The surface this antibody Fv covers, on a death domain-containing protein from Euteleosteomorpha, is built around a short helix and the loop that follows it. The helix displays a tyrosine among small residues, the loop offers an aspartate, a histidine, a proline and a leucine, and neighbouring helices form the rim.

Target sequence: MVRAVPSDRQLSRLASRLGSEWESVLLDLCLSTGALYCCHADHPLSLHGKVLAGLIQWRQSQGRSATVHRLLQSLQAADVHPSTLDEVFQ

Starting design: VH: EVQLQQSGPELVKPGASVKISCKASGYDITKSGLNWVKQSHGKSLEWIGDILAGIDKASYNQKFKARATLTVDKSSSTAYMELRSLTSEDSAVYYCVKYVWDSETGKASAVWGTGTTVTVSS VL: DIVMTQSPASLAVSLGQRATISCRASKSVKSGSLNYLHWYQQKPGQPPKLLIYLASDRASGVPVRFSGSGSGTDFTLNIHPVEEEDVATYYCQHNVGGSVTFGSGTKLEIK

This is the structural model for those sequences.
Amino acid sequence: MVRAVPSDRQLSRLASRLGSEWESVLLDLCLSTGALYCCHADHPLSLHGKVLAGLIQWRQSQGRSATVHRLLQSLQAADVHPSTLDEVFQ
Amino acid sequence: EVQLQQSGPELVKPGASVKISCKASGYDITKSGLNWVKQSHGKSLEWIGDILAGIDKASYNQKFKARATLTVDKSSSTAYMELRSLTSEDSAVYYCVKYVWDSETGKASAVWGTGTTVTVSS
Amino acid sequence: DIVMTQSPASLAVSLGQRATISCRASKSVKSGSLNYLHWYQQKPGQPPKLLIYLASDRASGVPVRFSGSGSGTDFTLNIHPVEEEDVATYYCQHNVGGSVTFGSGTKLEIK
Repeated sequence: MVRAVPSDRQLSRLASRLGSEWESVLLDLCLSTGALYCCHADHPLSLHGKVLAGLIQWRQSQGRSATVHRLLQSLQAADVHPSTLDEVFQ
Repeated sequence: EVQLQQSGPELVKPGASVKISCKASGYDITKSGLNWVKQSHGKSLEWIGDILAGIDKASYNQKFKARATLTVDKSSSTAYMELRSLTSEDSAVYYCVKYVWDSETGKASAVWGTGTTVTVSS
Repeated sequence: DIVMTQSPASLAVSLGQRATISCRASKSVKSGSLNYLHWYQQKPGQPPKLLIYLASDRASGVPVRFSGSGSGTDFTLNIHPVEEEDVATYYCQHNVGGSVTFGSGTKLEIK
């Protein structure tokens, strides 16, 4: 499943578990600052909304290359705790 | 292309409620947020709130939270804003707004609804 | 809340000249390396249109004669050369700190 594209459910679950590291994760996934702006603009108060919108945008922009493996690399680079990764991707 | 078509003008009495529609086309309304903005005549803009239909979550500017309700009918791709207990200060144009990132051009844009004028008079 | 102060409230500029519009925030609108300060154009009888985002990035379809600059609390929108179609009201806006606030607007007219 590490080669699979993450589902909406997996992305939503991840978005609910990311905190302040969310912007650095998305930037490491090569989301543009303009796309990040749109996440902020569409969801001014909702951190879950911002993060989910960004993850969906990344998945859409990368197509088949938006794999769980690639996502795990960025999460680990941002020092997201392994227990969080297990809870989302088990 | 993304388009937002709003319902027509409303003339209402003080104390009444109004429900404004915003029909979305060109994208899946469940995959992103939709904002609502108020503009009083000759005045600046005020953000009312946003709704993320995919998780049925709305967030509100505290000024409007007690009187506003944002909903989406997913089957018709139509967002709604209801505003209750209207006063003359609620007379304004109301817009729905969607922000769009275009990876091909590398530019963001905003799509604004056509606007709905609400007039509150006795 | 962050108060957004625009100046001037109105200005008249000859065709081909430069229009300069200022926006000042009561607290910094910078988060990380990005300035969450945006500009909108609203022509008479039309909805607003996003013009500049993140202080200096032009939105889709916006001509290069529109430019934004500034950081932290002080921001400027420049229009050069001013054209007849630029008659509009311009608003700045921030979306930092869990709030969204618009400036009071600057009306641009042709002299």

Nothing here is measured in the laboratory: both structures and binding effects are computed predictions. Numbering is sequential along each chain. Antibody residues are marked VH or VL, and unmarked residues belong to the target.

At the start, VH Y99 lies across Y37, C38, A41 and D42, while VH K98 forms a salt bridge with D42. Several VL side chains gather around Y37, and VH W47 covers P44 and L45. Each trial is built on and compared with the reference, the best design so far.

Trial 1 makes the substitutions VH G33H/K57Y. In CDR-H1, VH G33 hydrogen-bonds through its backbone to H43, while VH K57 in CDR-H2 only grazes S46. Predicted affinity is far lower. The variant cannot be placed reliably on the target, so there are no new contacts to interpret, and neither substitution can be blamed alone.

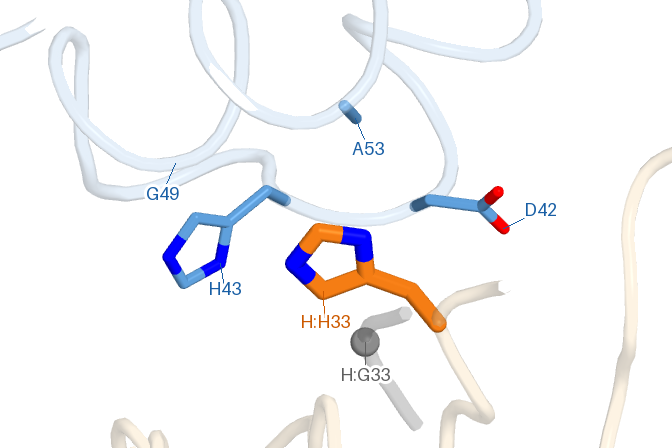
VH G33H beside target D42, H43, G49 and A53, with the old residue gray, the new one orange and the target's residues blue. In every panel, a dashed line is a polar contact in that particular model; only those that persist from model to model count as bonds in the text.

Trial 2 tests VH I55E/S103E. VH I55 in CDR-H2 rests against H48, and VH S103 in CDR-H3 has no lasting contact. The pair gives higher predicted affinity and becomes the reference. VH E55 still rests on H48, while VH E103 hydrogen-bonds to Q57 and touches S61. This added reach may explain the gain, though the two effects are not separated.

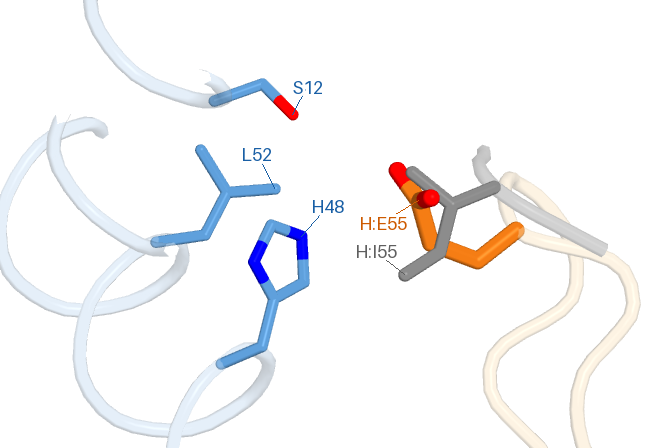
VH I55E with target S12, H48 and L52.

Trial 3, VL S31L, replaces a CDR-L1 serine that brushes E23. Predicted affinity is about the same, and the reference stays. The leucine finds no steady partner, suggesting that this peripheral position contributes little.

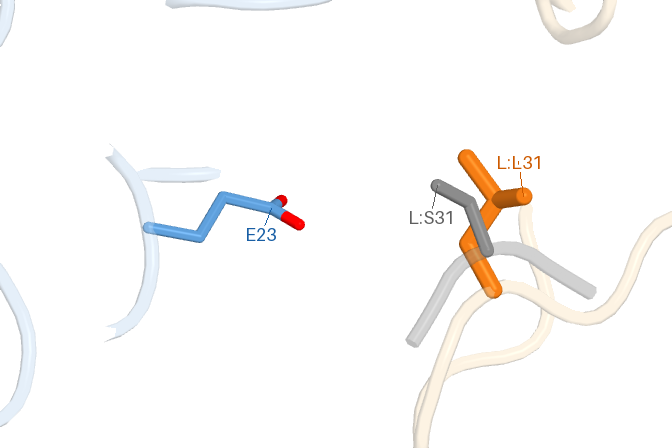
VL S31L near target E23.

Trial 4 introduces VH G33E at the glycine whose backbone bonds to H43. The result is lower predicted affinity. The glutamate contacts D42 and hydrogen-bonds to H43, but two salt bridges disappear, VH K31 to D8 and VH K98 to D42. Fitting a side chain here probably shifts the interface, at a cost that new contacts elsewhere do not repay.

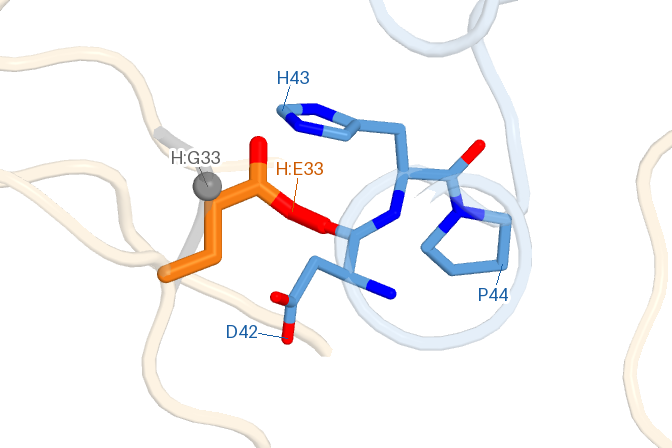
VH G33E with target D42, H43 and P44.

In trial 5, VL Y53R changes a framework tyrosine lying against G34 and Y37. Predicted affinity comes out much lower, and no dependable binding arrangement emerges. A flexible, charged arginine is probably a poor substitute for a flat ring on this uncharged patch.

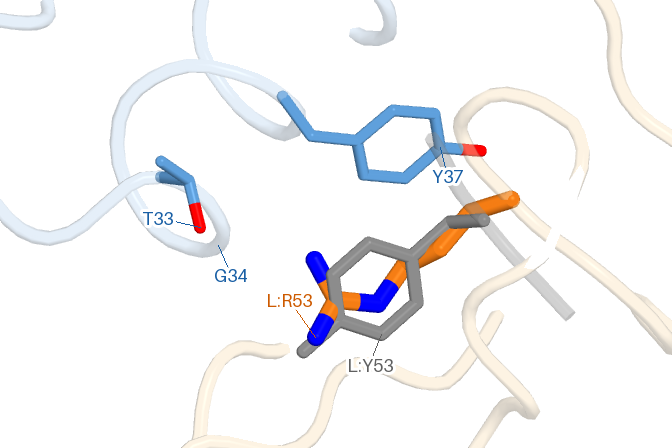
VL Y53R with target T33, G34 and Y37.

Trial 6 combines VH Y99F/A108Y in CDR-H3. VH Y99 spans Y37, C38, A41 and D42, bonding to D42 through its backbone, and VH A108 touches Y37. This variant has far lower predicted affinity and no trustworthy placement. A large ring replacing alanine may crowd Y37, although the hydroxyl removed from VH Y99 could also matter.

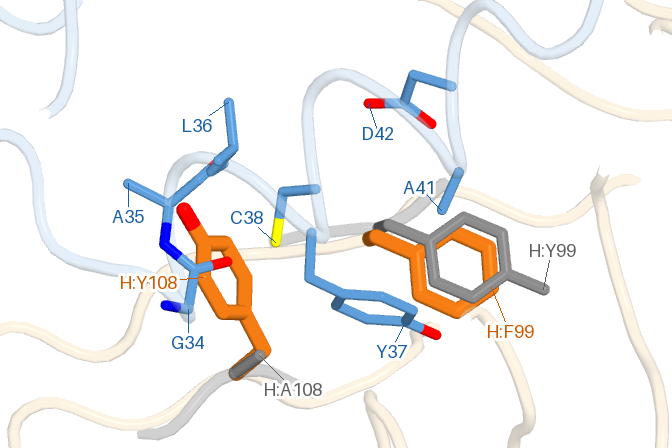
VH Y99F/A108Y laid onto the reference's pose, with target G34 through C38, A41 and D42.

Trial 7, VL Y53N, returns to the tyrosine covering G34 and Y37. Predicted affinity is lower. Asparagine keeps contact with Y37 but loses G34. Together with the arginine result, this suggests that the ring's broad face is what suits the helix, where a glycine leaves the backbone exposed.

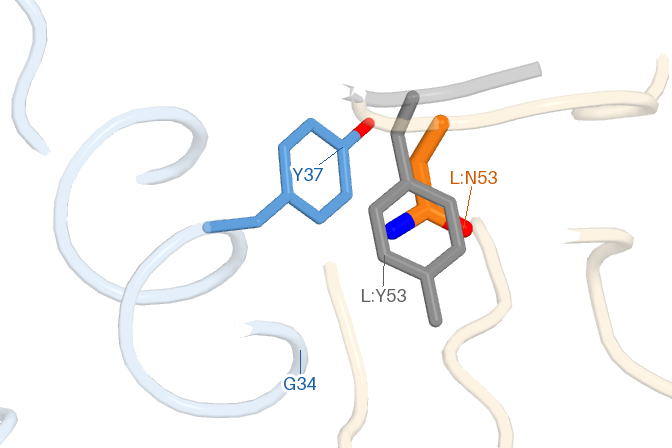
VL Y53N with target G34 and Y37.

Trial 8 makes VH S32D, at a CDR-H1 serine only lightly touching D42 and H43. The substitution lowers predicted affinity. It puts a negative charge close to that of D42, so repulsion is the likely cause.

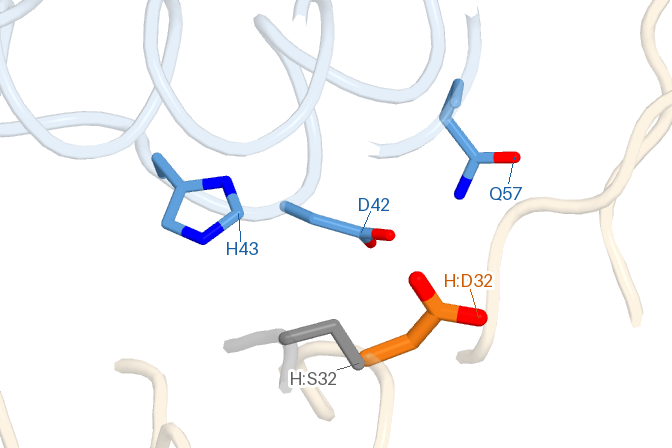
VH S32D with target D42, H43 and Q57.

Trial 9 tests VH L52F, where the CDR-H2 leucine leans on H43. Predicted affinity is higher, and the substitution joins the reference. Phenylalanine keeps H43 and also reaches G49 and target L52, while VH E103 gains a hydrogen bond to S61. The larger hydrophobic side chain probably fills space that leucine leaves open.

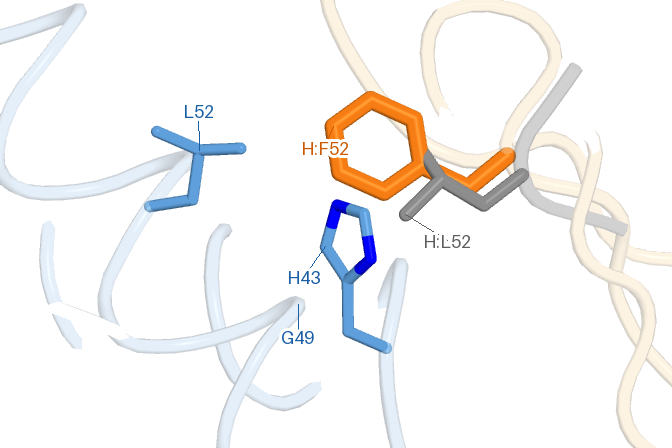
VH L52F with target H43, G49 and L52.

Trial 10 pairs VH G33N/VL S31T. The glycine has its backbone bond to H43, and the serine now has no steady contact. Together they give lower predicted affinity. The asparagine touches H43 and bonds to the D42 backbone, while the threonine skims E23. However, VH N35 loses its bond to A41, and VH F52 leaves H43. Crowding at VH position 33 is plausible, but is not isolated here.

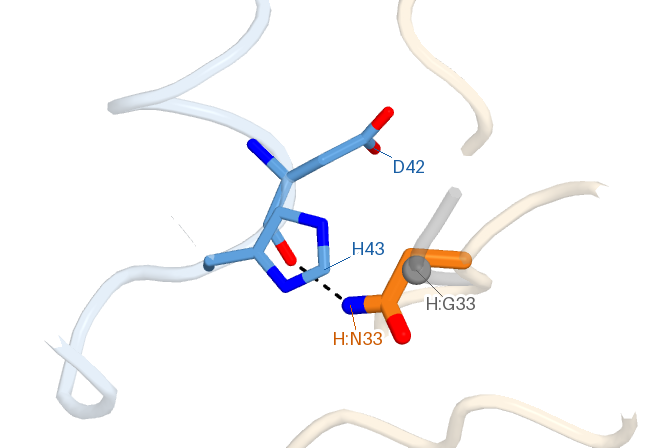
VH G33N with target D42 and H43.

Trial 11, VH G33L, puts a hydrophobic side chain on that same H43-bonded glycine. Predicted affinity is far lower, and the modelled complex is too uncertain to read. Since leucine is uncharged, the result suggests that bulk itself is a problem here.

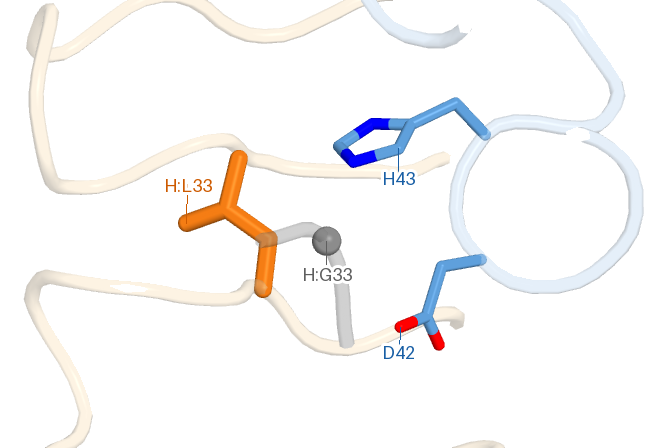
VH G33L with target D42 and H43.

Trial 12 makes VH G33Y/VL H38F, altering the glycine bonded to H43 and a CDR-L1 histidine that contacts Y37. Much lower predicted affinity follows, again without a reliable placement. The tyrosine fits the pattern of crowding, but the phenylalanine's share is unknown.

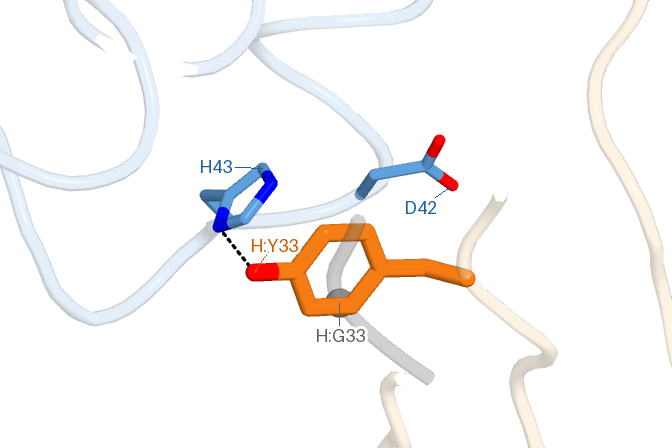
VH G33Y with target D42 and H43.

Trial 13 tests VH N35Y/Y99W. VH N35 in CDR-H1 hydrogen-bonds to D42 and the A41 backbone, while VH Y99 covers Y37, C38, A41 and D42. Predicted affinity is far lower. VH Y35 touches its partners without those bonds, and VH W99 keeps the backbone bond to D42 but no longer packs against it. The bond from VH G33 to H43 also goes. The two enlargements together probably disrupt a closely fitted polar network.

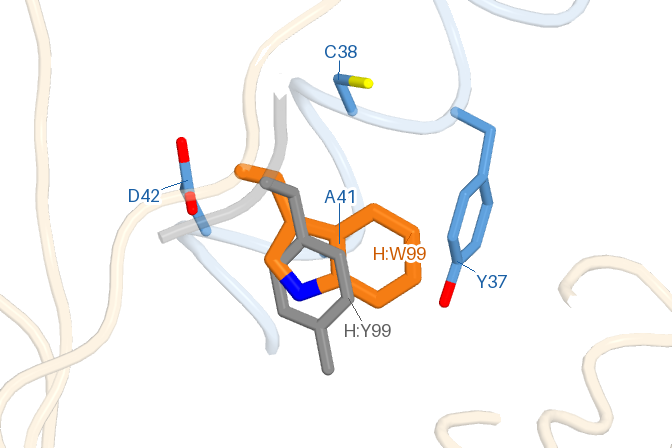
VH Y99W with target Y37, C38, A41 and D42.

In trial 14, VH W101P replaces a CDR-H3 tryptophan lying over target S32, G34 and A35. Predicted affinity comes out higher, making this the reference. Proline sits against A35 and C38, VH A108 reaches G34, and new backbone hydrogen bonds link VH G106 to target S32 and VL N95 to H40. Some contacts go, including the bonds from VH E103 to S61 and VL Y36 to H40. The compact, rigid proline may let the loop settle more snugly on the helix.

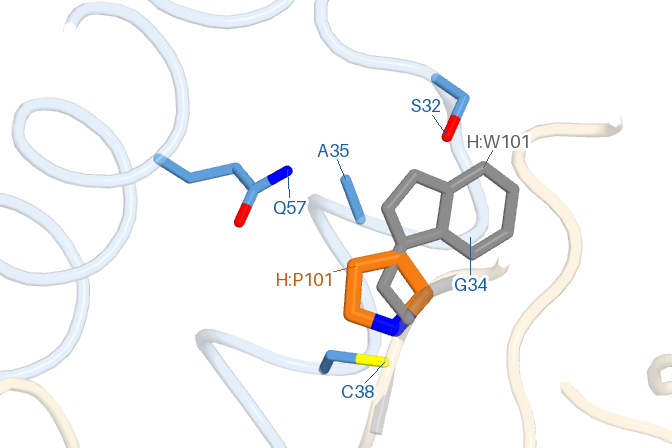
VH W101P with target S32, G34, A35, C38 and Q57.

Trial 15 applies VH G33H alone, with the glycine still bonded to H43. Against the updated reference, predicted affinity is lower. The histidine hydrogen-bonds to H43 and the D42 backbone, but VH N35 loses its bond to A41 and VH K31 leaves I56. Once more, a side chain here seems to gain contacts at its neighbours' expense.

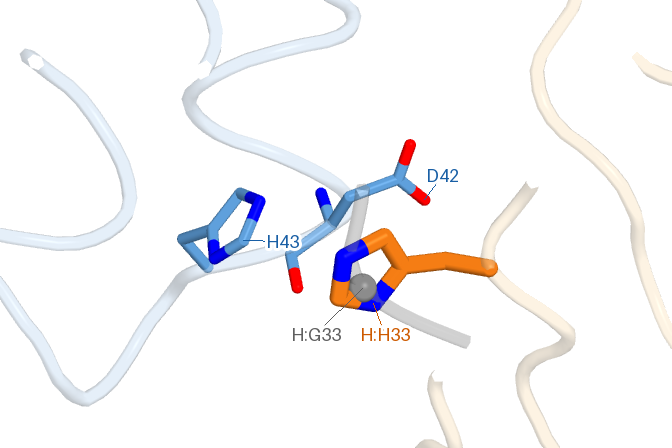
VH G33H with target D42 and H43.

Trial 16, VL Y36W, changes a CDR-L1 tyrosine that hydrogen-bonds to E23 and rests on H40. Predicted affinity is essentially unchanged, so the tyrosine stays. Tryptophan keeps H40 and adds Y37, but the E23 bond is lost, as is a bond from VL N95 to H40. Gains and losses appear to cancel.

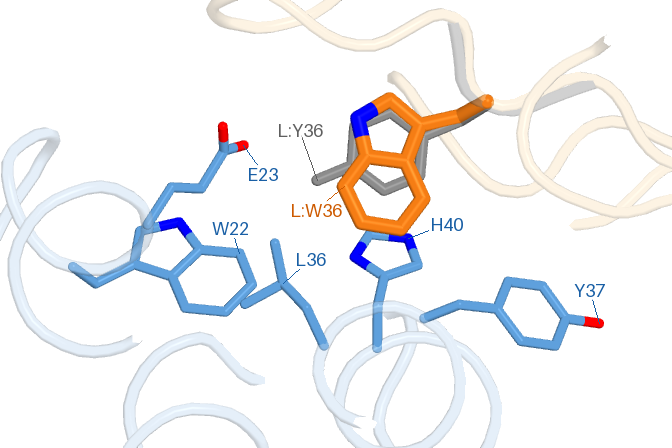
VL Y36W with target W22, E23, L36, Y37 and H40.

Trial 17 combines VH S32R/E55Y. The serine grazes D42 and H43, while the glutamate now hydrogen-bonds to H48 and lies against it and target L52. The pair has far lower predicted affinity. Arginine bonds to Q57, tyrosine keeps only target L52, and bonds from VH N35 to D42 and VL N95 to H40 vanish. These polar losses may outweigh the gains, though either substitution could be responsible.

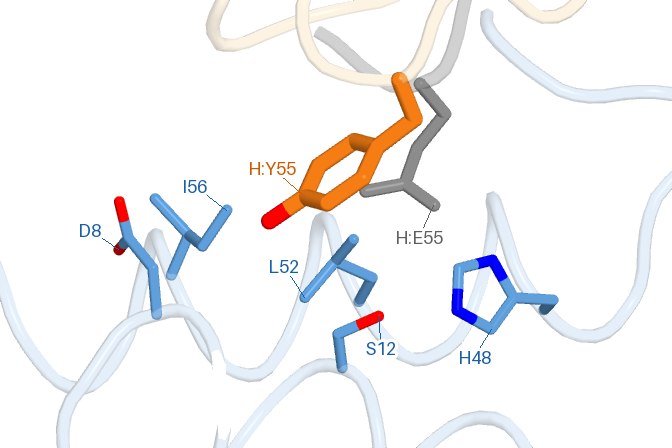
VH E55Y with target D8, S12, H48, L52 and I56.

The best design overall is the reference from trial 14, carrying VH L52F/I55E/W101P/S103E. Its predicted affinity is far higher than that of the starting design, and its interface is modelled with confidence.

Final design: VH: EVQLQQSGPELVKPGASVKISCKASGYDITKSGLNWVKQSHGKSLEWIGDIFAGEDKASYNQKFKARATLTVDKSSSTAYMELRSLTSEDSAVYYCVKYVPDEETGKASAVWGTGTTVTVSS VL: DIVMTQSPASLAVSLGQRATISCRASKSVKSGSLNYLHWYQQKPGQPPKLLIYLASDRASGVPVRFSGSGSGTDFTLNIHPVEEEDVATYYCQHNVGGSVTFGSGTKLEIK

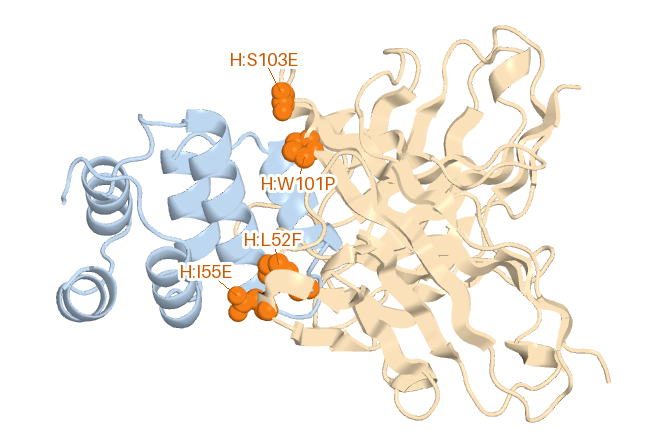
The whole final complex, with the target pale blue, the binder pale orange and the side chains that differ from the start as orange spheres.

Against this target, the predictions favor a closely fitted polar centre with hydrophobic packing around it. At the centre, VH N35 supplies a small amide for A41 and D42, VH K98 a positive charge for D42, and VH G33 a backbone bond to H43. Target Y37 is surrounded by VH Y99, the small VH A108, and VL H38, L50, Y53 and L54, with the ring at VL position 53 preferred over both alternatives tried. VH W47 and VL V100 cover P44.

Beside that centre, the predictions favor phenylalanine at VH position 52, reaching G49 and target L52, and proline at VH position 101, against A35 and C38. Glutamates at VH positions 55 and 103 are favored as a pair, although only VH E55 shows clear contacts in the final model. They argue against adding a side chain at VH position 33, placing an acid beside D42, or pairing changes at VH Y99 with bulkier residues at VH positions 35 or 108. Extra contacts alone do not ensure higher predicted affinity, so weigh what a substitution adds against what its neighbours lose.